The target is a DUF2867 domain-containing protein from Actinomycetes, shown here as a sequence that may be one domain of it: MASPRARRVDVPETLLNSREFKDAHYMSAYELPARDARSVPPEEWGRATFEGAPAPLRGFLVLGWTQVLRLRLGPRSSGDHILGWHLSGPVSTQDESFDSLVLEGHSGSVATYNAVLAGGDSVVWATAVHFLRPAGNLLWRTAQPVHQLVVPALLKRAGRSLAPG

The starting binder is a designed miniprotein of 89 residues: DDDDEKLLKRIEKFFRFAFRFLRLFERLFREFMREDDDDDPDDKLKEFRREFFRQWMELFESAPENSENPELGRRAMEAFKKLWEEEFD

Predicted structure:
């Protein structure tokens, strides 16, 4: 029995003028079909995606974020953090079609935003990366293919774990 | 010159670390995907390797025109290709 798969989509238009996404050097979005996704808060989607990953993969992701991207992460888990990423509230541009949460991870070279958008029939995981220095491009190119493979896979698993019944 | 050689050695060491890190990732991702009945991780990982290599080649090809030291950039690209073959081929 196949569960829904996440697929790459265009970044939702309402995000393109947000503080988090405007003029980003890299953007991506992955959409997972999920009935009544908005009945689950975006924070639960975020935790299911990152904190629900198997422990070895969680450790690897944290190592990549801190050692390759040089991100200054906080506590692995707290009311304000998901696997070290700081929760900064909903995206700066609001849209009635979804509830949202932003996870932030920054270094001197990159500013990175992950936006979790819980809509009526899907959840979207959108990512924006801003290169603050030329080295940011180099660091991100090392991480980008891992990101593009891991995010949709983790989002698919999160959908399975949060599915009703 | 000597400064370029030292920098190239550091670049090579970074590539070796990065490629070993990618090998660890592939192992962990393959294990993670064993829980998933409907996706074949080997096809996704082949595309992952191809895309990683391609993105870096684009970076190298664009960098010489924006670089103070284009010869170092060319040598770094050659080192990348050689170390890639050693690790993945």
């Amino acid at each position: 029995m196949a569960s829904p798969r996440a697929r790459r989509v265009d970044v939702p238009e309402t995000l393109l003028n947000s503080r988090e996404f405007k003029d980003a050097h890299y953007m991506s979005a992955y959409e997972l079909p999920a009935r009544d996704a908005r009945s689950v808060p975006p924070e639960e989607w975020g935790r299911a995606t990152f904190e629900g990953a198997p422990a070895p993969l969680r450790g690897f992701l944290v190592l990549g974020w801190t050692q390759v991207l040089r991100l200054r992460l906080g506590p692995r888990s707290s009311g304000d953090h998901i696997l070290g990423w700081h929760l900064s509230g909903p995206v700066s541009t609001q849209d009635e079609s979804f509830d949202s949460l932003v996870l932030e991870g920054h270094s001197g070279s990159v500013a990175t935003y992950n936006a979790v958008l819980a809509g009526g029939d899907s959840v979207v995981w959108a990512t924006a990366v801003h290169f603050l220095r030329p080295a940011g491009n180099l660091l991100w190119r090392t991480a980008q293919p891992v990101h593009q493979l891991v995010v949709p896979a983790l989002l698919k698993r999160a959908g399975r774990s949060l599915a009703p019944g | 010159d000597d400064d370029d050689e030292k920098l190239l050695k550091r670049i090579e060491k970074f590539f070796r670390f990065a490629f070993r890190f990618l090998r660890l990732f592939e192992r962990l991702f393959r294990e993670f995907m064993r829980e998933d009945d409907d996706d074949d991780p080997d096809d996704k990982l082949k595309e992952f390797r191809r895309e990683f290599f391609r993105q870096w080649m684009e970076l190298f090809e664009s960098a010489p025109e924006n670089s103070e030291n284009p010869e170092l950039g060319r040598r770094a690209m050659e080192a990348f290709k050689k170390l890639w073959e050693e690790e993945f081929d």

Let's begin with the site. The target offers a greasy surface with a basic rim. Its helices supply Pro56, Leu57 and Phe60, then a long run from Leu138 to Arg160 that includes Pro145, Val146, Leu149, Val150 and Ala153. Around these sit the positive charges: Arg5 in a loop, and Arg141, Lys156, Arg157 and Arg160 in helices.

The binder answers with two helices joined by an acidic loop. On helix 1, Phe21, Leu24, Phe25, Leu28, Phe29 and Phe32 face the target's greasy patches. In the loop, Asp36, Asp38 and Asp39 meet Lys156, and Asp39 also pairs with Arg5. On helix 2, Lys44, Phe48, Phe52, Trp56 and Leu59 run along the stretch from Leu149 back to Leu138.

All the structures here are computer models, and the effects on binding are estimates from them that no experiment has yet tested. Each trial was compared with the reference, meaning the best design up to that point.

## Trial 1: leucine 28 to tyrosine, aspartate 39 to leucine

The first trial paired a mutation in the middle of helix 1, leucine 28 to tyrosine, with one in the loop, aspartate 39 to leucine. Predicted binding was weaker, and the starting design stayed as the reference.

Tyr28 still reached the target's Pro56 and Phe60, just as the leucine had. The loop changed more. Asp39 had formed salt bridges with the target's Arg5 and Lys156, while Leu39 made only slight contact with either. Losing a negative charge between two positive ones probably hurt, but the trial cannot separate that from the effect of the tyrosine.

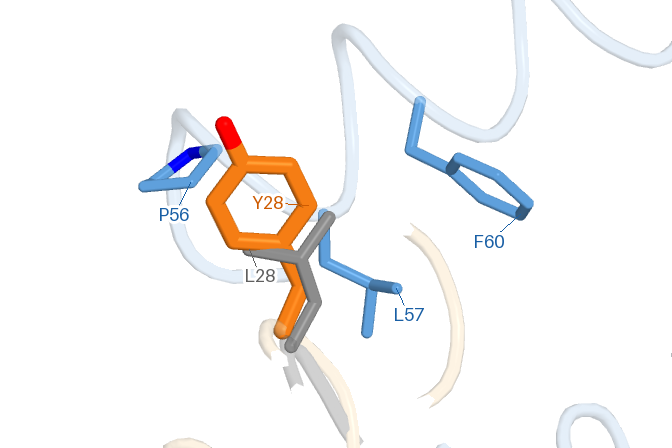
Leucine 28 to tyrosine, with the old side chain in gray, the new one in orange, and the target's Pro56, Leu57 and Phe60 in blue. Dashes in these pictures mark polar contacts in a single prediction; only those that persist from model to model count as bonds in the text.

## Trial 2: phenylalanine 21 to leucine

Next came a single mutation toward the start of helix 1, phenylalanine 21 to leucine. Predicted binding was essentially unchanged, and the mutation was not carried forward.

Phe21 had touched the target's Phe60, Leu63, Gly64 and Val68. The smaller Leu21 kept only a faint contact with Phe60. So several contacts went, yet the prediction hardly moved. Perhaps this edge of the interface contributes little; the contacts alone do not settle it.

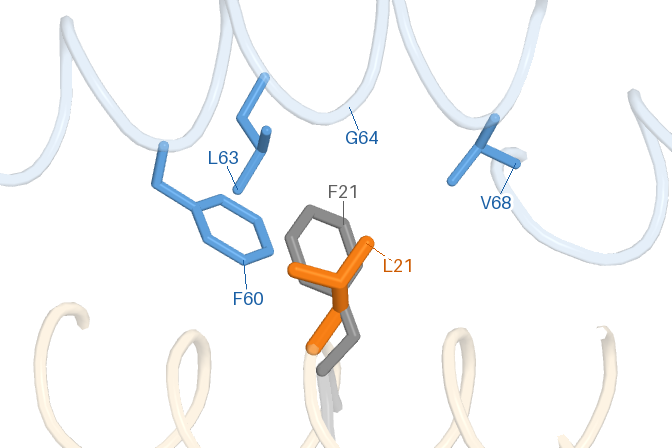
Phenylalanine 21 to leucine, beside the target's Phe60, Leu63, Gly64 and Val68.

## Trial 3: leucine 59 to isoleucine

This trial moved to helix 2, with leucine 59 to isoleucine. The modelled interface improved, and the isoleucine became part of the reference.

Leu59 had rested against the target's Arg141 alone. Ile59 kept that contact and added Leu138. The two side chains have the same number of atoms and differ only in where they branch, so the likely gain is a shape that lets this position meet a second, greasy neighbor.

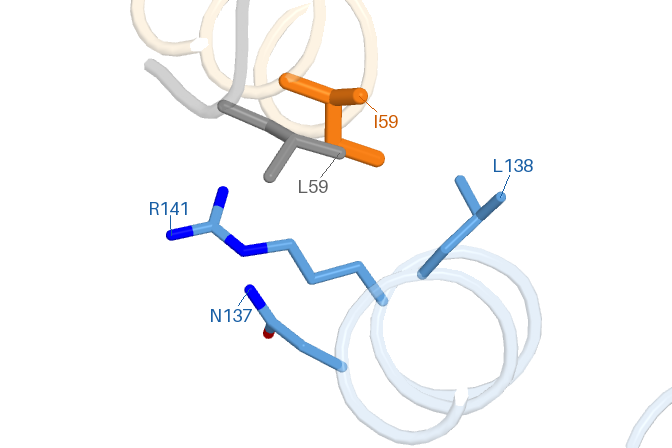
Leucine 59 to isoleucine, near the target's Asn137, Leu138 and Arg141.

## Trial 4: glutamate 51 to lysine

Staying on helix 2, the mutation was glutamate 51 to lysine, a full reversal of charge. The design was less likely to bind, by the model, so the reference kept its glutamate.

Locally, nothing seemed to be lost. Glu51 had leaned on the target's Pro145; Lys51 did too, and added a hydrogen bond to Gln148. Elsewhere, though, the binder's Gln55 lost its hydrogen bond to Arg141, and Trp56 lost Leu138. One plausible reason is that a positive side chain suits a target surface already rich in arginine and lysine less well.

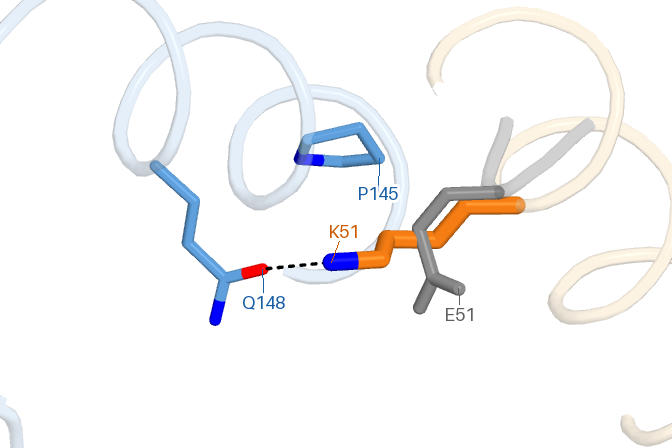
Glutamate 51 to lysine, with the target's Pro145 and Gln148.

## Trial 5: leucine 28 to phenylalanine

Position 28 came back, this time alone: leucine 28 to phenylalanine. The modelled interface deteriorated badly, and leucine stayed in the reference.

Leu28 had touched both Pro56 and Phe60 of the target, whereas Phe28 held on to Pro56 only. The binder's Phe25 picked up Leu57, but Trp56, over on helix 2, lost Leu138. The bulk of an aromatic ring may simply be too much for this spot.

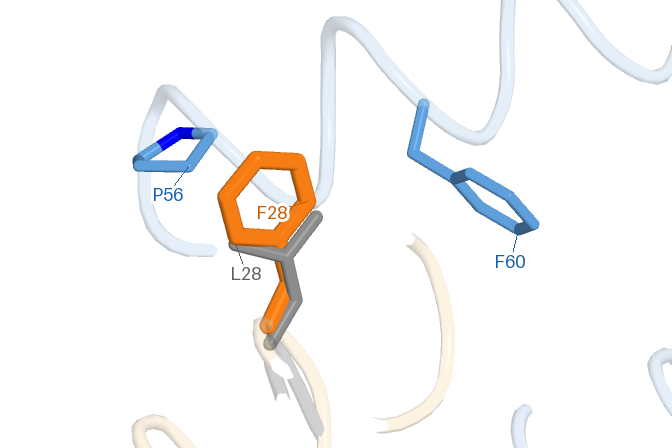
Leucine 28 to phenylalanine, facing the target's Pro56 and Phe60.

## Trial 6: leucine 28 to methionine, tryptophan 56 to threonine

Here two mutations were made together, leucine 28 to methionine on helix 1 and tryptophan 56 to threonine on helix 2. Predicted binding was reduced, and neither was kept.

Met28 preserved both of the leucine's contacts, Pro56 and Phe60. At position 56, the tryptophan had covered the target's Leu138, and the threonine settled against nothing. Lys44 also lost Leu149, and Phe52 lost Thr142. Swapping a large greasy side chain for a small polar one is the more obvious suspect, though the methionine was never tested apart from it.

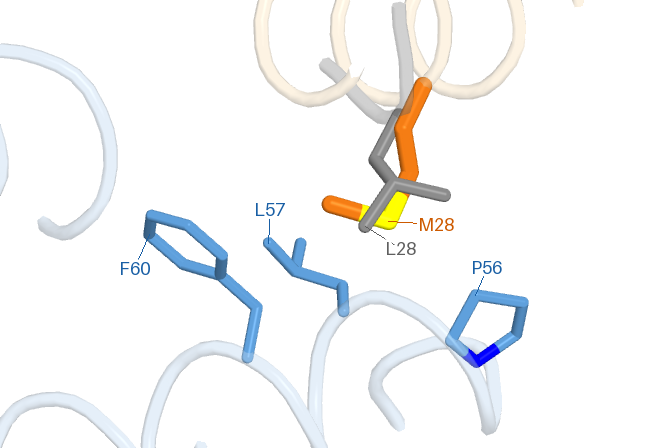
Leucine 28 to methionine, beside the target's Pro56, Leu57 and Phe60.

## Trial 7: aspartate 38 to phenylalanine, leucine 45 to threonine

This pair put aspartate 38 to phenylalanine in the loop and leucine 45 to threonine near the start of helix 2. Predicted binding was far weaker, and the reference stood.

In the reference, Asp38 formed a salt bridge with the target's Lys156, and its backbone made a hydrogen bond to Arg5. Leu45 only grazed Leu149. For the double mutant the model could not settle on a reliable placement against the target, so there are no new contacts to interpret. Removing an acid that faced a lysine may well have contributed, but the two mutations cannot be told apart.

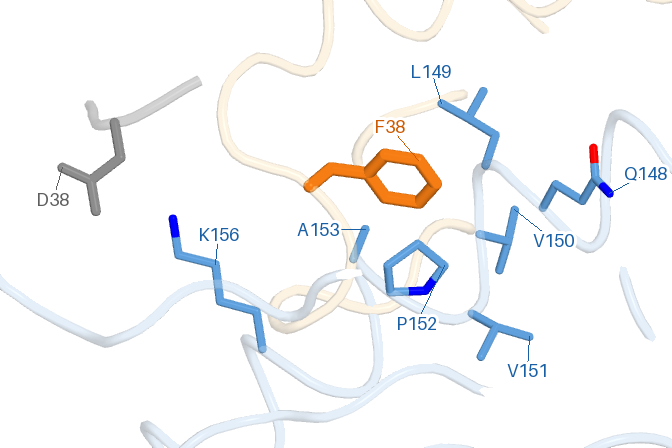
Aspartate 38 to phenylalanine, with the variant laid onto the earlier design's pose near the target's Gln148, Leu149, Val150, Val151, Pro152, Ala153 and Lys156.

## Trial 8: phenylalanine 52 to valine

The next mutation, phenylalanine 52 to valine, sat in the middle of helix 2. Predicted binding stayed about level, and the phenylalanine remained.

Phe52 had touched the target's Thr142 and Pro145; the shorter Val52 reached only Pro145. Around it, contacts were traded. The binder's Gln55 now rested on Arg141 and Pro145, while Phe21 lost Leu63 and Trp56 lost Leu138. Gains and losses may roughly have cancelled.

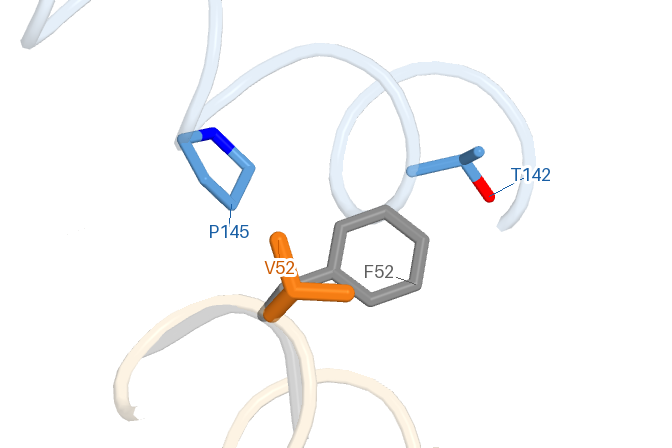
Phenylalanine 52 to valine, with the target's Thr142 and Pro145.

## Trial 9: glutamate 58 to leucine

Further along helix 2, the mutation was glutamate 58 to leucine. Predicted binding was stronger, and Leu58 joined Ile59 in the reference.

That may surprise you, because Glu58 had formed a salt bridge with the target's Arg141. Leu58 gave up the charge pairing but still lay against the same arginine, and Gln55 now touched both Arg141 and Pro145. Arginine has a carbon-rich stretch as well as its charge, so a greasy neighbor can suit it. That is an inference, and the contacts do not prove it.

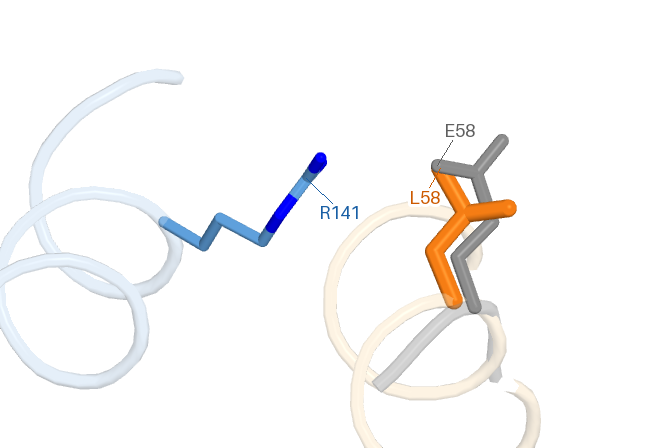
Glutamate 58 to leucine, against the target's Arg141.

## Trial 10: phenylalanine 29 to histidine, isoleucine 59 to leucine

This trial combined phenylalanine 29 to histidine, on helix 1, with isoleucine 59 to leucine, which undid the change from trial 3. The modelled interface became much worse, and both positions stayed as they were.

Phe29 had nestled against the target's Leu149 and Ala153; His29 kept only a light touch on Leu149. Leu59 held both Leu138 and Arg141. The whole binder shifted, and with that Leu28 lost Pro56, and Phe32 lost Leu57 and Ala153. New contacts from Phe14 and Phe17 did not make up for it. A more polar ring in a greasy spot is a likely cause, but the pair leaves the blame shared.

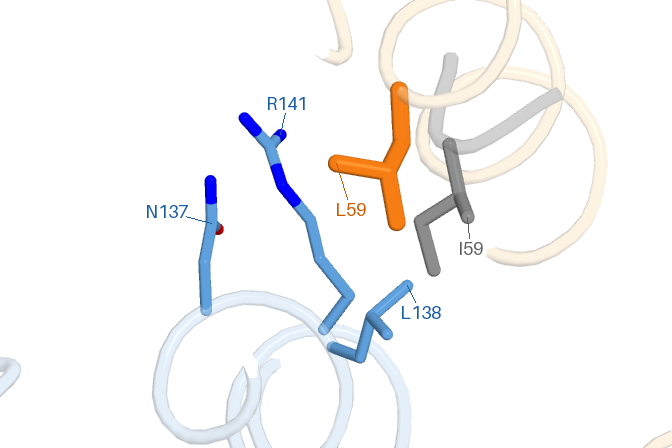
Isoleucine 59 to leucine, near the target's Asn137, Leu138 and Arg141.

## Trial 11: isoleucine 59 to tryptophan

Position 59 was then tried by itself, isoleucine 59 to tryptophan. The design was less likely to bind, by the model, and isoleucine stayed.

Trp59 kept Leu138 but exchanged Arg141 for Asn137. On helix 1, Leu24 gained a contact with the target's Phe60. The much larger side chain probably could not fit where the isoleucine had touched both neighbors.

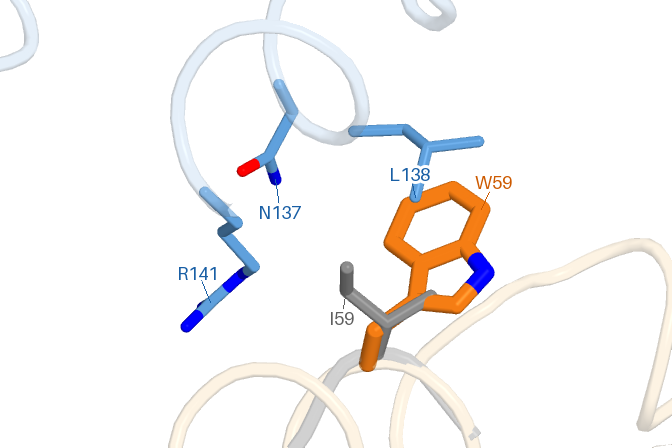
Isoleucine 59 to tryptophan, with the target's Asn137, Leu138 and Arg141.

## Trial 12: lysine 44 to glutamine, phenylalanine 48 to methionine

Two mutations in the first half of helix 2 came together: lysine 44 to glutamine and phenylalanine 48 to methionine. Predicted binding was much the same, and the reference did not change.

Gln44 stayed on the target's Leu149, as the lysine had. Met48 kept all three of the phenylalanine's partners, Pro145, Val146 and Leu149. Farther off, Asp38 lost its salt bridge with Lys156 and Gln55 lost Pro145, while Phe21 gained Val68 and Leu24 gained Phe60. Methionine is also large and greasy, which fits the small effect.

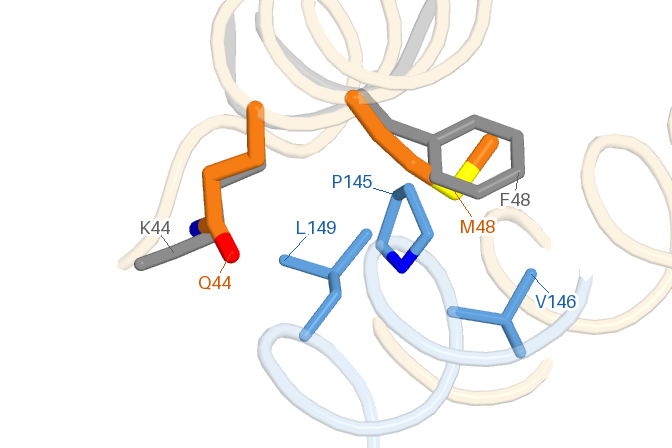
Phenylalanine 48 to methionine and lysine 44 to glutamine, beside the target's Pro145, Val146 and Leu149.

## Trial 13: glutamine 55 to asparagine

Still on helix 2, glutamine 55 to asparagine shortened a side chain without changing its chemistry. Predicted binding was unchanged, to within the model's ability to tell, and glutamine was retained.

Gln55 had made a hydrogen bond to the target's Arg141 and touched both Arg141 and Pro145. Asn55 made its hydrogen bond to the backbone of Arg141 instead, and lost Pro145. Since both side chains carry the same polar group, keeping a bond to Arg141 may explain why so little changed.

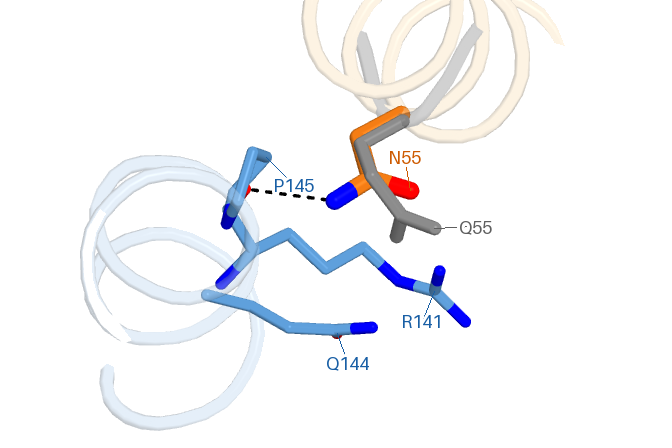
Glutamine 55 to asparagine, with the target's Arg141, Gln144 and Pro145.

## Trial 14: phenylalanine 29 to serine

Now position 29 was changed alone, phenylalanine 29 to serine. Predicted binding was reduced by a large margin, and the phenylalanine stayed.

Ser29 had little more than a glancing contact with the target's Leu149 and none with Ala153. The loop suffered too: Asp36 and Asp39 lost their salt bridges with Lys156, and Asp38 lost Ala2. A small, polar side chain probably cannot fill the greasy space that the phenylalanine held.

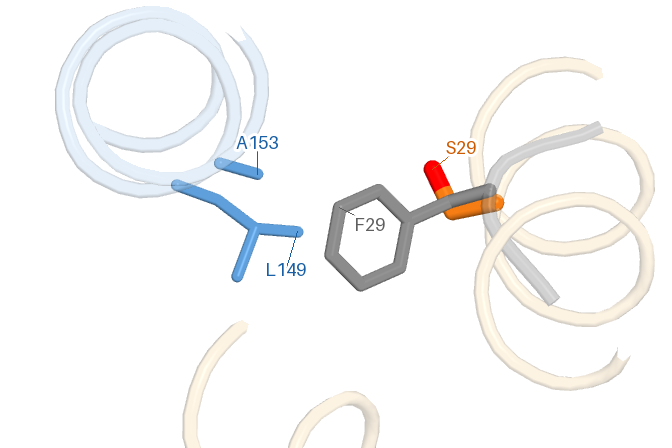
Phenylalanine 29 to serine, facing the target's Leu149 and Ala153.

## Trial 15: phenylalanine 25 to tryptophan

Another helix 1 position followed, phenylalanine 25 to tryptophan. The modelled interface deteriorated sharply, and the mutation was dropped.

The contact list would not have told you so. Trp25 kept every partner of the phenylalanine, namely Phe60, Val146, Leu149 and Val150 of the target, and added Leu57. Tryptophan's extra size may be poorly accommodated in such a crowded place, but the contacts themselves do not explain the drop.

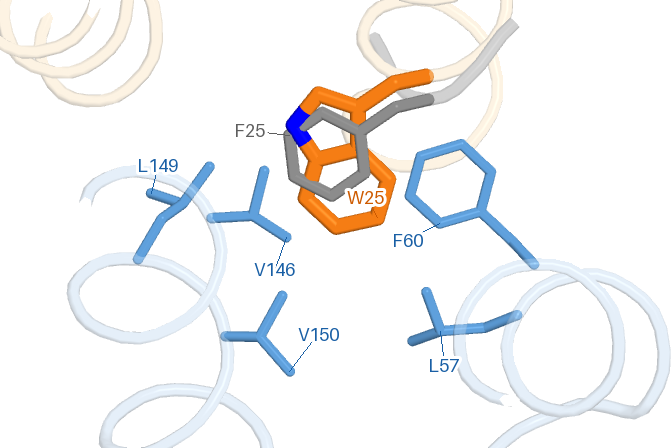
Phenylalanine 25 to tryptophan, among the target's Leu57, Phe60, Val146, Leu149 and Val150.

## Trial 16: phenylalanine 21 to methionine, leucine 28 to isoleucine

This trial joined two helix 1 mutations, phenylalanine 21 to methionine and leucine 28 to isoleucine. Predicted binding was improved, and both entered the reference.

Met21 kept the one contact that Phe21 had in that reference, with the target's Phe60. Ile28 held Pro56 and Phe60 and added Leu57. The extra greasy contact may have helped, but the two mutations were never separated, so neither can claim the credit.

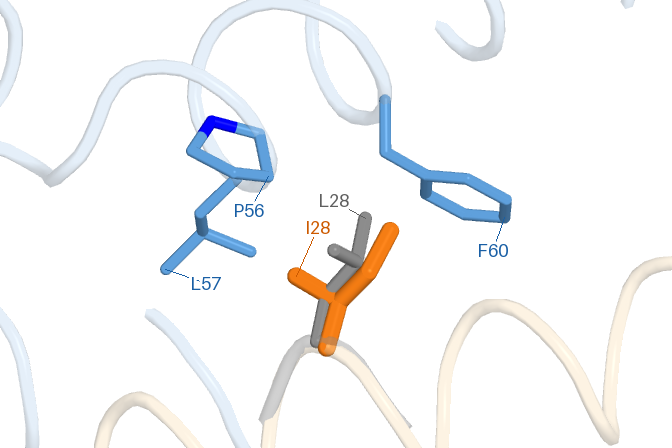
Leucine 28 to isoleucine, with the target's Pro56, Leu57 and Phe60.

## What the target wants

That last reference is the best design overall, predicted to bind far better than the start. It carries four mutations: phenylalanine 21 to methionine, leucine 28 to isoleucine, glutamate 58 to leucine and leucine 59 to isoleucine. Its sequence: DDDDEKLLKRIEKFFRFAFRMLRLFERIFREFMREDDDDDPDDKLKEFRREFFRQWMLIFESAPENSENPELGRRAMEAFKKLWEEEFD

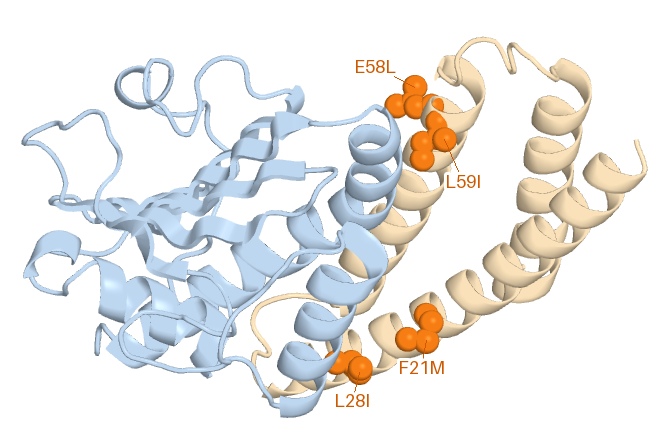
The whole final complex, with the target in pale blue, the binder in pale orange, and the side chains that differ from the start as orange spheres.

So what do the predictions favor? First, a greasy helix 1 of the right size. Position 29 wants phenylalanine, against the target's Leu149 and Ala153: serine alone was far worse, and histidine was too, though in a pair. Position 25 also favors phenylalanine, and tryptophan was too much of a change despite its contacts. Position 28, over Pro56 and Phe60, seems to want a branched, greasy side chain without a ring. Phenylalanine failed there on its own, while the evidence on tyrosine, methionine and isoleucine comes from pairs.

On helix 2, position 59 favors isoleucine over leucine or tryptophan, touching both Leu138 and Arg141. Position 58 favors leucine over glutamate, a reminder that a salt bridge is not always the better choice. Position 51 favors glutamate over lysine. Keeping tryptophan at 56 looks sensible, but threonine was tried only alongside another mutation.

In the loop, acids at 36, 38 and 39 suit the target's Arg5, Lys156 and Arg160. Replacing 38 or 39 with a greasy residue went with weaker predicted binding, each time in a pair, and 36 was never changed.

Other positions look more forgiving. Leucine at 21, valine at 52 and asparagine at 55 each made little difference, as did glutamine 44 and methionine 48 together. What the predictions advise against is polar or small side chains in the greasy core, oversized rings where the fit is tight, and added positive charge near the target's own.